Side-chain changes in a minibinder against a bacterial HIT domain-containing protein

An isoleucine set between two acidic residues in a loop marks this site on the target, a bacterial HIT domain-containing protein. The binder is a helical miniprotein of 82 residues. All structures and effects on binding are computed, so they are plausible estimates and not measurements.

Target sequence: MSSADCLFCKFVSRDIEPDVVGETEHSLAFRDINAQAPTHVLVVPKRHVANAGELAEASAEELQDVVLLARSVAGGEGLAGDYRLVFNTGAGAGQSVFHAHLHLLGGRSMQWPPG

Starting binder sequence: GLYELFLLINAQHRRFAAAMNSHAFIARYAYARALAVYEGTGSKAFIRRYRPFIRGILEKATDPEERAMYRAILAVLDEVDR

Computed backbone of the complex, before any changes:
């Protein structure tokens, strides 16, 4: 069930059109408008759930699909083997849209610590 | 250019980030997306599509700082579409 006030639900419906770079039956991948790396793509389930833990609880298949689409997009970006996948959960961890989304980051050396 | 104007608006309204609701994110995204498409392609289609959408958000907003941000966004879109 989508939320009428959720930005990422509007992307899924195409009420607002992001820069789409991949899509499956269950997931949508689009470029982050405020890129933090040469490749910064968000991958979201089409299901409206607040975070990755809720996605995992709702459907193992849909969580798997998000990760596999991220891998597919990374391959298409020339990043096979060298990228970072991040889920932020909660405002204190940097989540600002409460629809589960995976950050795919790559195209530069990824630093440690992660935050 | 349009990117510098976008950065200036964001700098003026940066303190709204901590208090923003989903409508503020939606309005800022639609604005930034419309400008990015215009800058990359010359097309004003997203400016024209999203301007009334952002006006609808402004009409419902009650917070003065949010309203100021929406008015600034609309002013930029109007200038670009001139």
């Amino acid at each position: 069930m989508s939320s009428a006030d959720c930005l990422f639900c509007k992307f899924v419906s195409r009420d607002i059109e992001p820069d789409v770079v991949g899509e499956t039956e269950h997931s949508l991948a689009f470029r982050d408008i405020n890129a933090q790396a040469p490749t910064h793509v968000l991958v979201v389930p089409k299901r409206h759930v607040a975070n990755a833990g809720e996605l995992a609880e709702a459907s193992a298949e849909e969580l798997q699909d998000v990760v596999l689409l991220a891998r597919s997009v990374a391959g298409g970006e020339g990043l096979a083997g060298d990228y970072r996948l991040v889920f932020n959960t909660g405002a204190g961890a940097g989540q600002s849209v409460f629809h589960a989304h995976l950050h795919l980051l790559g195209g530069r050396s990824m630093q440690w610590p992660p935050g | 250019g349009l990117y510098e104007l976008f950065l200036l608006i964001n700098a003026q309204h940066r303190r709204f980030a901590a208090a923003m609701n989903s409508h503020a994110f939606i309005a800022r995204y639609a604005y930034a997306r419309a400008l990015a498409v215009y800058e990359g392609t010359g097309s004003k289609a997203f400016i024209r599509r999203y301007r009334p959408f952002i006006r609808g958000i402004l009409e419902k907003a009650t917070d003065p700082e949010e309203r100021a941000m929406y008015r600034a966004i609309l002013a930029v879109l109007d200038e670009v579409d001139r």

That isoleucine is target I16, in a loop that runs through R14, D15, E17, P18 and D19. In the starting model, the binder's third helix lies along this loop, while its second helix also reaches target D5, L7, K10, F11, I33 and S96. Every mutation is in the binder, and each variant is made from and compared with the current lead, initially the starting design.

The first variant combines H to D at position 23, I to E at position 26 and V to A at position 76, and is a far poorer predicted binder. In the lead, binder H23 hydrogen-bonds to target D5, binder I26 rests against target D5, L7 and K10, and V76 in the fourth helix makes no stable contact. The variant cannot be placed reliably. New carboxylates near target D5 may be repelled, but the mutations are not separated here.

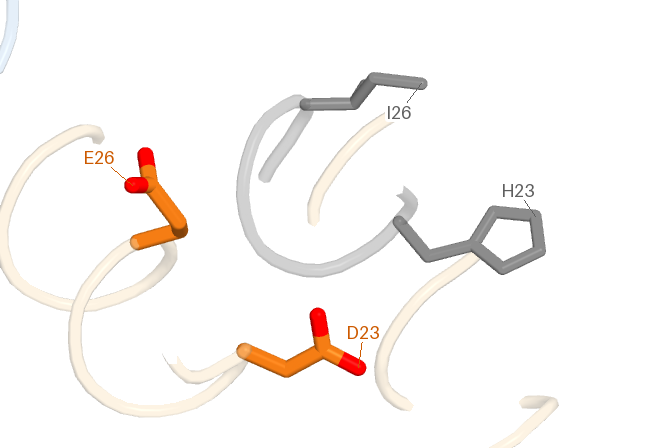
H to D at position 23 and I to E at position 26, with the old binder overlaid on the new pose; old side chains are gray, new ones orange and target residues, wherever drawn, blue. Each close-up shows one of several predicted models, with close polar atoms joined by dashes; the text goes by what most predictions agree on, which may be fewer bonds.

With F to I at position 25 and Y to H at position 29, the design is much less likely to bind, by the model. On the second helix, F25 contacts target S96, and Y29 lies among target L7, F11, I16, P18 and I33. No dependable pose remains, possibly because the smaller, more polar histidine covers that nonpolar patch poorly.

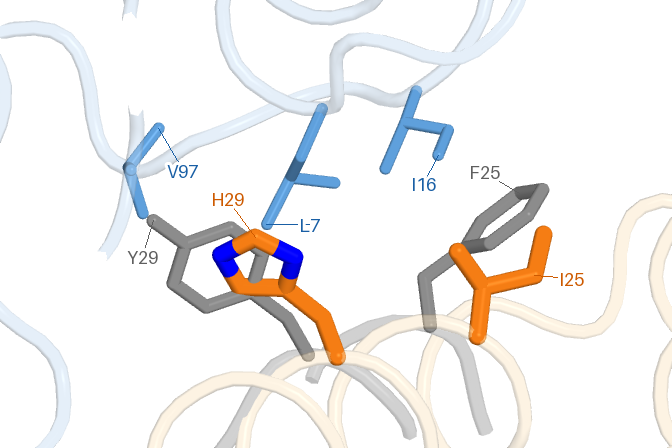
F to I at position 25 and Y to H at position 29, overlaid in the new pose, with target L7, I16 and V97.

Mutating A to Q at position 36 improves the modelled interface greatly. The alanine, on the second helix, has no consistent partner, whereas glutamine reaches target I33. Binder S22 loses its hydrogen bond to the target D5 backbone. The longer side chain probably buries more of I33, although that seems a modest change for so large a gain. This variant becomes the current lead.

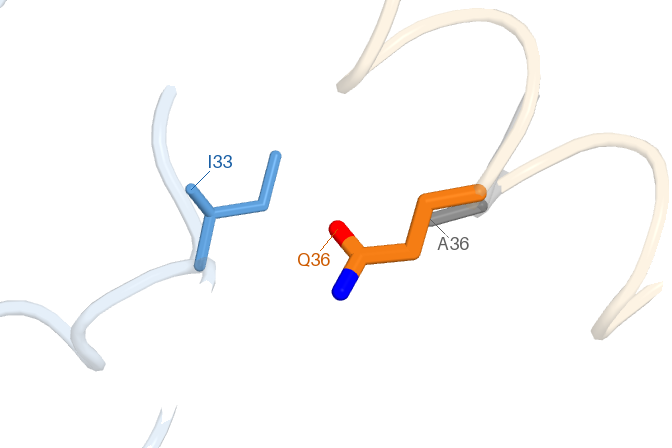
A to Q at position 36, with target I33.

Pairing M to P at position 20 with F to I at position 25 gives a better predicted binder. In the lead, M20 in a binder loop touches target S96, a contact that proline gives up. Binder F25, here against target L7 and V97, becomes an isoleucine against L7 and S96. Proline may stiffen the loop, or isoleucine may fit more neatly; the contacts do not decide it. Both mutations are carried forward.

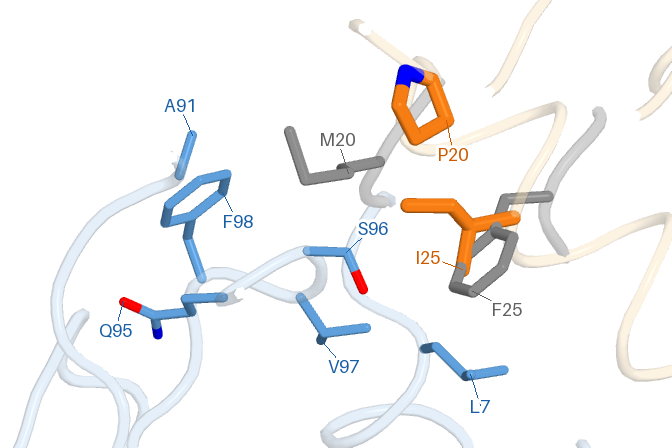
M to P at position 20 and F to I at position 25, with target L7, A91, S96, V97 and F98.

The next variant carries Y to H at position 29, A to L at position 30 and E to D at position 65, and its modelled interface deteriorates sharply. Beforehand, binder Y29 covers target L7, F11, I16 and I33, binder A30 grazes I16, and binder E65 has no regular contact. Afterwards the placement is uncertain. Histidine at position 29 is shared with an earlier poor variant, making it the likeliest cause.

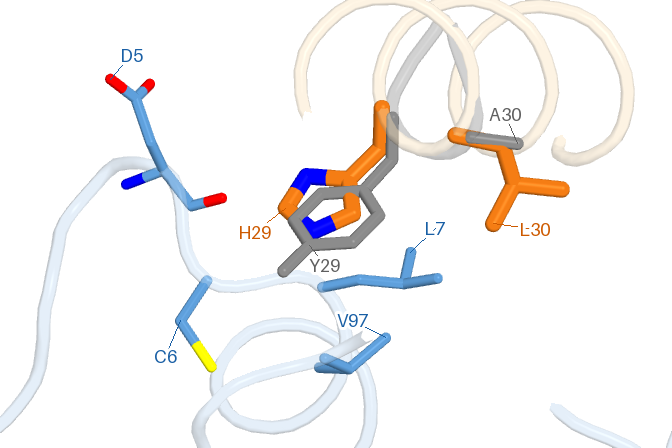
Y to H at position 29 and A to L at position 30, overlaid in the new pose, with target D5, C6, L7 and V97.

Changing G to R at position 40 leaves predicted binding about the same. The glycine, on the second helix, does not engage the target. Arginine forms a salt bridge with target D19, while binder R49 loses its hydrogen bond to the target D15 backbone. The two may offset each other, or an exposed ion pair may be worth little in water. The mutation is not kept.

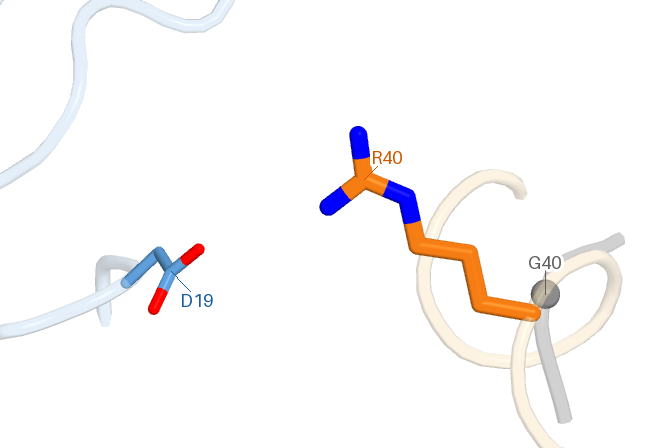
G to R at position 40, with target D19.

Y to R at position 50 yields a much poorer predicted binder. From the third helix, the tyrosine lies against target I16 and hydrogen-bonds to the backbone of target E17. With arginine, the model finds no convincing arrangement. Arginine can donate hydrogen bonds, but presumably cannot replace a rigid ring that covers the isoleucine while positioning a donor.

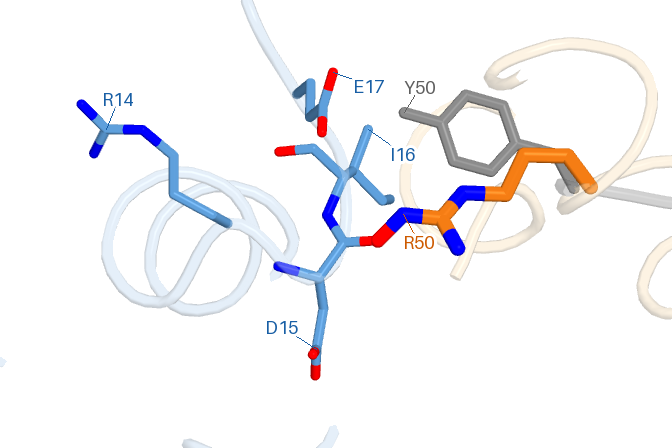
Y to R at position 50, with target R14, D15, I16 and E17.

On its own, I to E at position 26 makes the design far less likely to bind, by the model. Glutamate keeps the contacts with target L7 and K10 and adds a salt bridge to K10. However, it loses contact with target D5, and the hydrogen bond from binder H23 to D5 disappears. The ion pair apparently does not repay the cost of putting a negative charge beside a leucine and an aspartate.

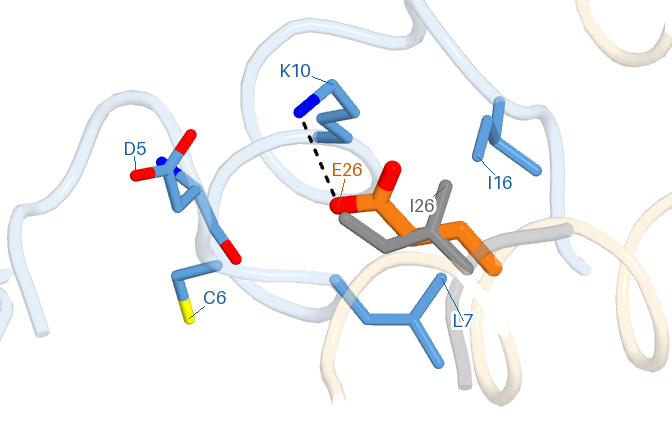
I to E at position 26, with target D5, C6, L7, K10 and I16.

After S to D at position 22, the modelled interface is essentially as good as before. In the current lead, this second-helix serine touches target D5 and again hydrogen-bonds to its backbone. Aspartate keeps the contact without the bond, suggesting that the bond contributes little. The lead is retained.

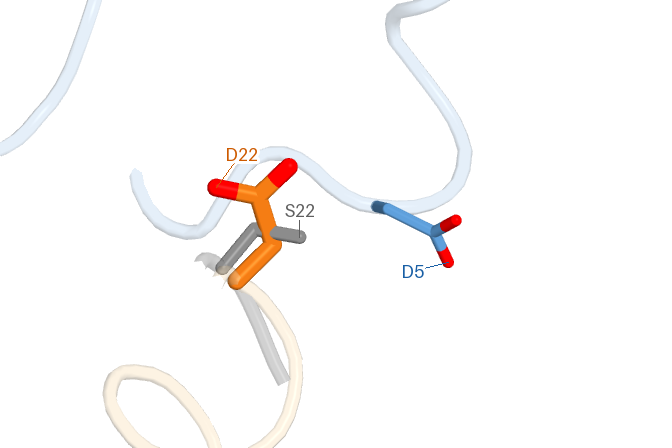
S to D at position 22, with target D5.

Together, S to F at position 22, R to P at position 33 and Y to G at position 50 produce a far poorer predicted binder. In the lead, binder S22 bonds to the target D5 backbone, and binder R33 and Y50 both bond to that of target E17. R33 also lies along target P18, D19 and I33, and Y50 against target I16. The variant has no trustworthy pose. Lost contacts could explain this, as could proline and glycine destabilizing their helices.

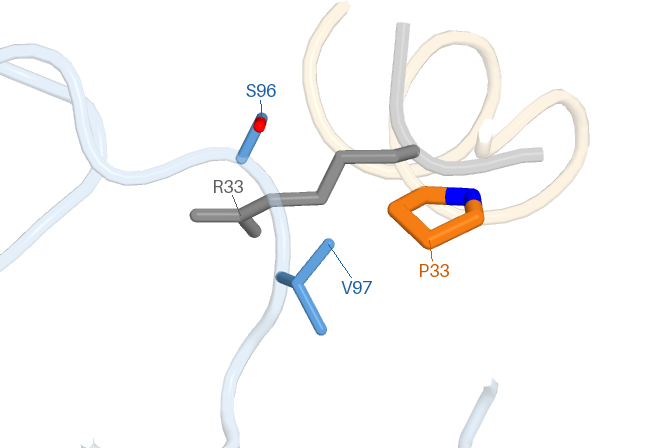
R to P at position 33, overlaid in the new pose, with target S96 and V97.

When R to E at position 33 accompanies R to Y at position 49, the modelled interface deteriorates severely. Both arginines normally engage the target loop: binder R33 at the E17 backbone, and binder R49 through hydrogen bonds to the R14 and D15 backbone and a salt bridge with E17. The model no longer settles on a placement. Removing positive charge and adding a carboxylate probably suits this acidic loop badly.

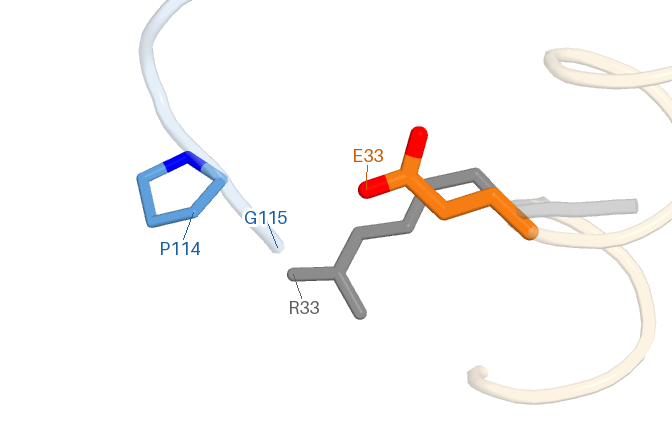
R to E at position 33, overlaid in the new pose, with target P114 and G115.

The single mutation R to V at position 33 leaves the design much less likely to bind, by the model. Valine has neither the donor for the target E17 backbone nor the length to span target P18, D19 and I33, and no reliable complex emerges. Since valine is neutral, losing the arginine appears damaging even without charge reversal or a proline.

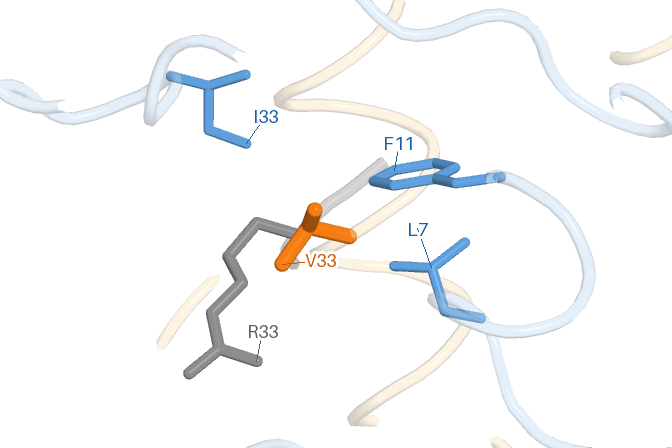
R to V at position 33, overlaid in the new pose, with target L7, F11 and I33.

A variant with R to Y at position 28, A to L at position 30 and F to M at position 53 is a better predicted binder. Binder Y28 brushes target N34, where arginine had no partner. Binder L30 sits against target I16, which alanine only grazed, and binder M53 keeps phenylalanine's contact with I16 but not with target K10. Elsewhere, binder P20 gains contact with target A91 and F98. Closer enclosure of I16 is a plausible reason, though no single mutation can be credited. All three enter the current lead.

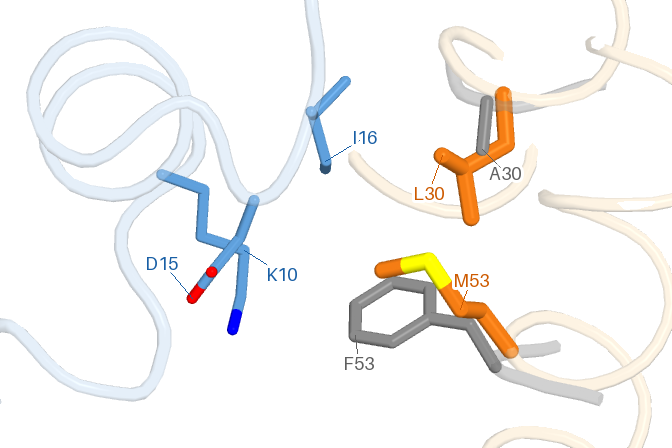
A to L at position 30 and F to M at position 53, with target K10, D15 and I16.

Made alone, R to Y at position 49 causes a large deterioration of the modelled interface. The arginine bonds to the backbone of target R14 and D15 and pairs with target E17, whereas the tyrosine variant cannot be positioned with confidence. A neutral ring with one hydroxyl presumably cannot reproduce that charged network.

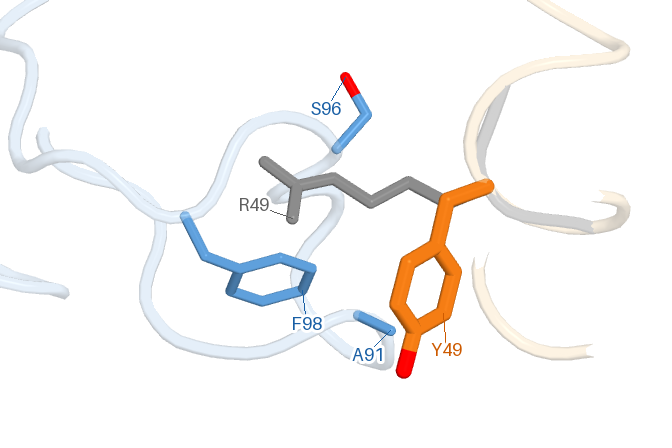
R to Y at position 49, overlaid in the new pose, with target A91, S96 and F98.

With Y to V at position 50, the variant is a far poorer predicted binder. Valine keeps neither the contact with target I16 nor the bond to the target E17 backbone. Binder R33 also lets go of target P18, and binder F46 of E17. As both a long charged residue and a short nonpolar one fare badly here, tyrosine's ring and hydroxyl may together seat the loop for neighbouring side chains.

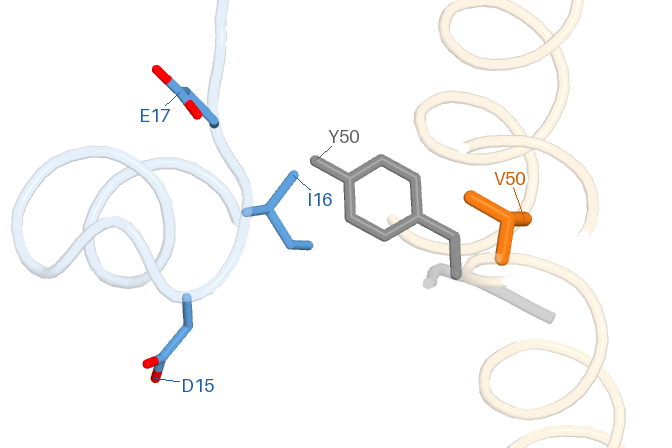
Y to V at position 50, with target D15, I16 and E17.

Combining A to T at position 18, S to L at position 22 and H to F at position 23 makes binding much less likely, by the model. Position 18, in the first helix, loses a faint contact with target A91. Binder S22 only skimmed target M1 and D5; L22 and F23 now both lie against D5, without histidine's hydrogen bond. Binder P20 parts from target A91 and S96, and binder R33 loses its bond to the target P18 backbone. Surrounding a carboxylate with nonpolar groups may be the cost, but the effects are not separable.

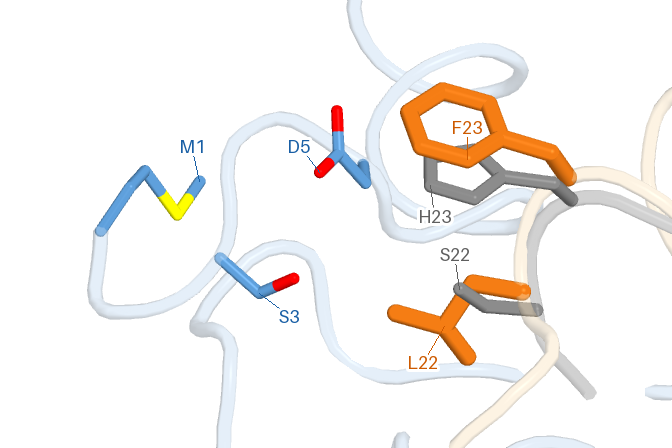
S to L at position 22 and H to F at position 23, with target M1, S3 and D5.

The best design overall carries M to P at position 20, F to I at position 25, R to Y at position 28, A to L at position 30, A to Q at position 36 and F to M at position 53. It is a far better predicted binder than the start, and its interface is modelled with confidence.

Final binder sequence: GLYELFLLINAQHRRFAAAPNSHAIIAYYLYARALQVYEGTGSKAFIRRYRPMIRGILEKATDPEERAMYRAILAVLDEVDR

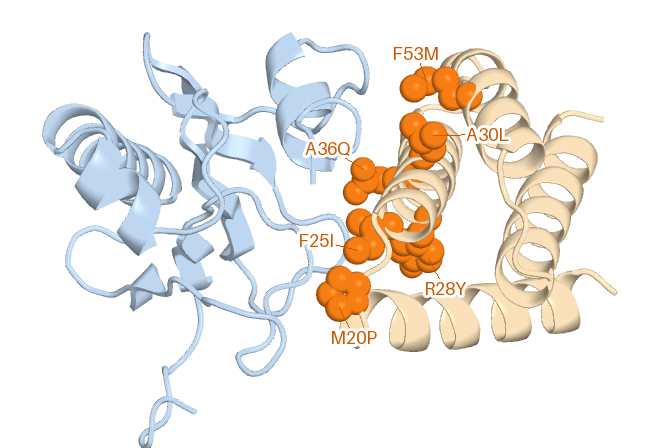
The final complex, with the target pale blue, the binder pale orange and side chains that differ from the start as orange spheres.

The predictions favor a binder that surrounds target I16 with nonpolar surface and hydrogen-bonds to the backbone on either side of it. Binder Y29, L30, Y50 and M53 supply the surface, while R33, R49 and Y50 supply the bonds, with the arginines complementing the loop's negative charge. Single mutations support arginine at positions 33 and 49, tyrosine at 50, a nonpolar residue at 26 against target L7 and K10, and glutamine at 36 to reach target I33. Support for binder Y29, for H23 as a polar partner to target D5, and for P20, I25, L30 and M53 comes only from combined mutations.

The predictions give no clear reward for arginine at position 40 or aspartate at 22. They disfavor an acid at position 26, the tested replacements of binder R33, R49 and Y50, and, less certainly, histidine at position 29 or bulky nonpolar side chains around target D5.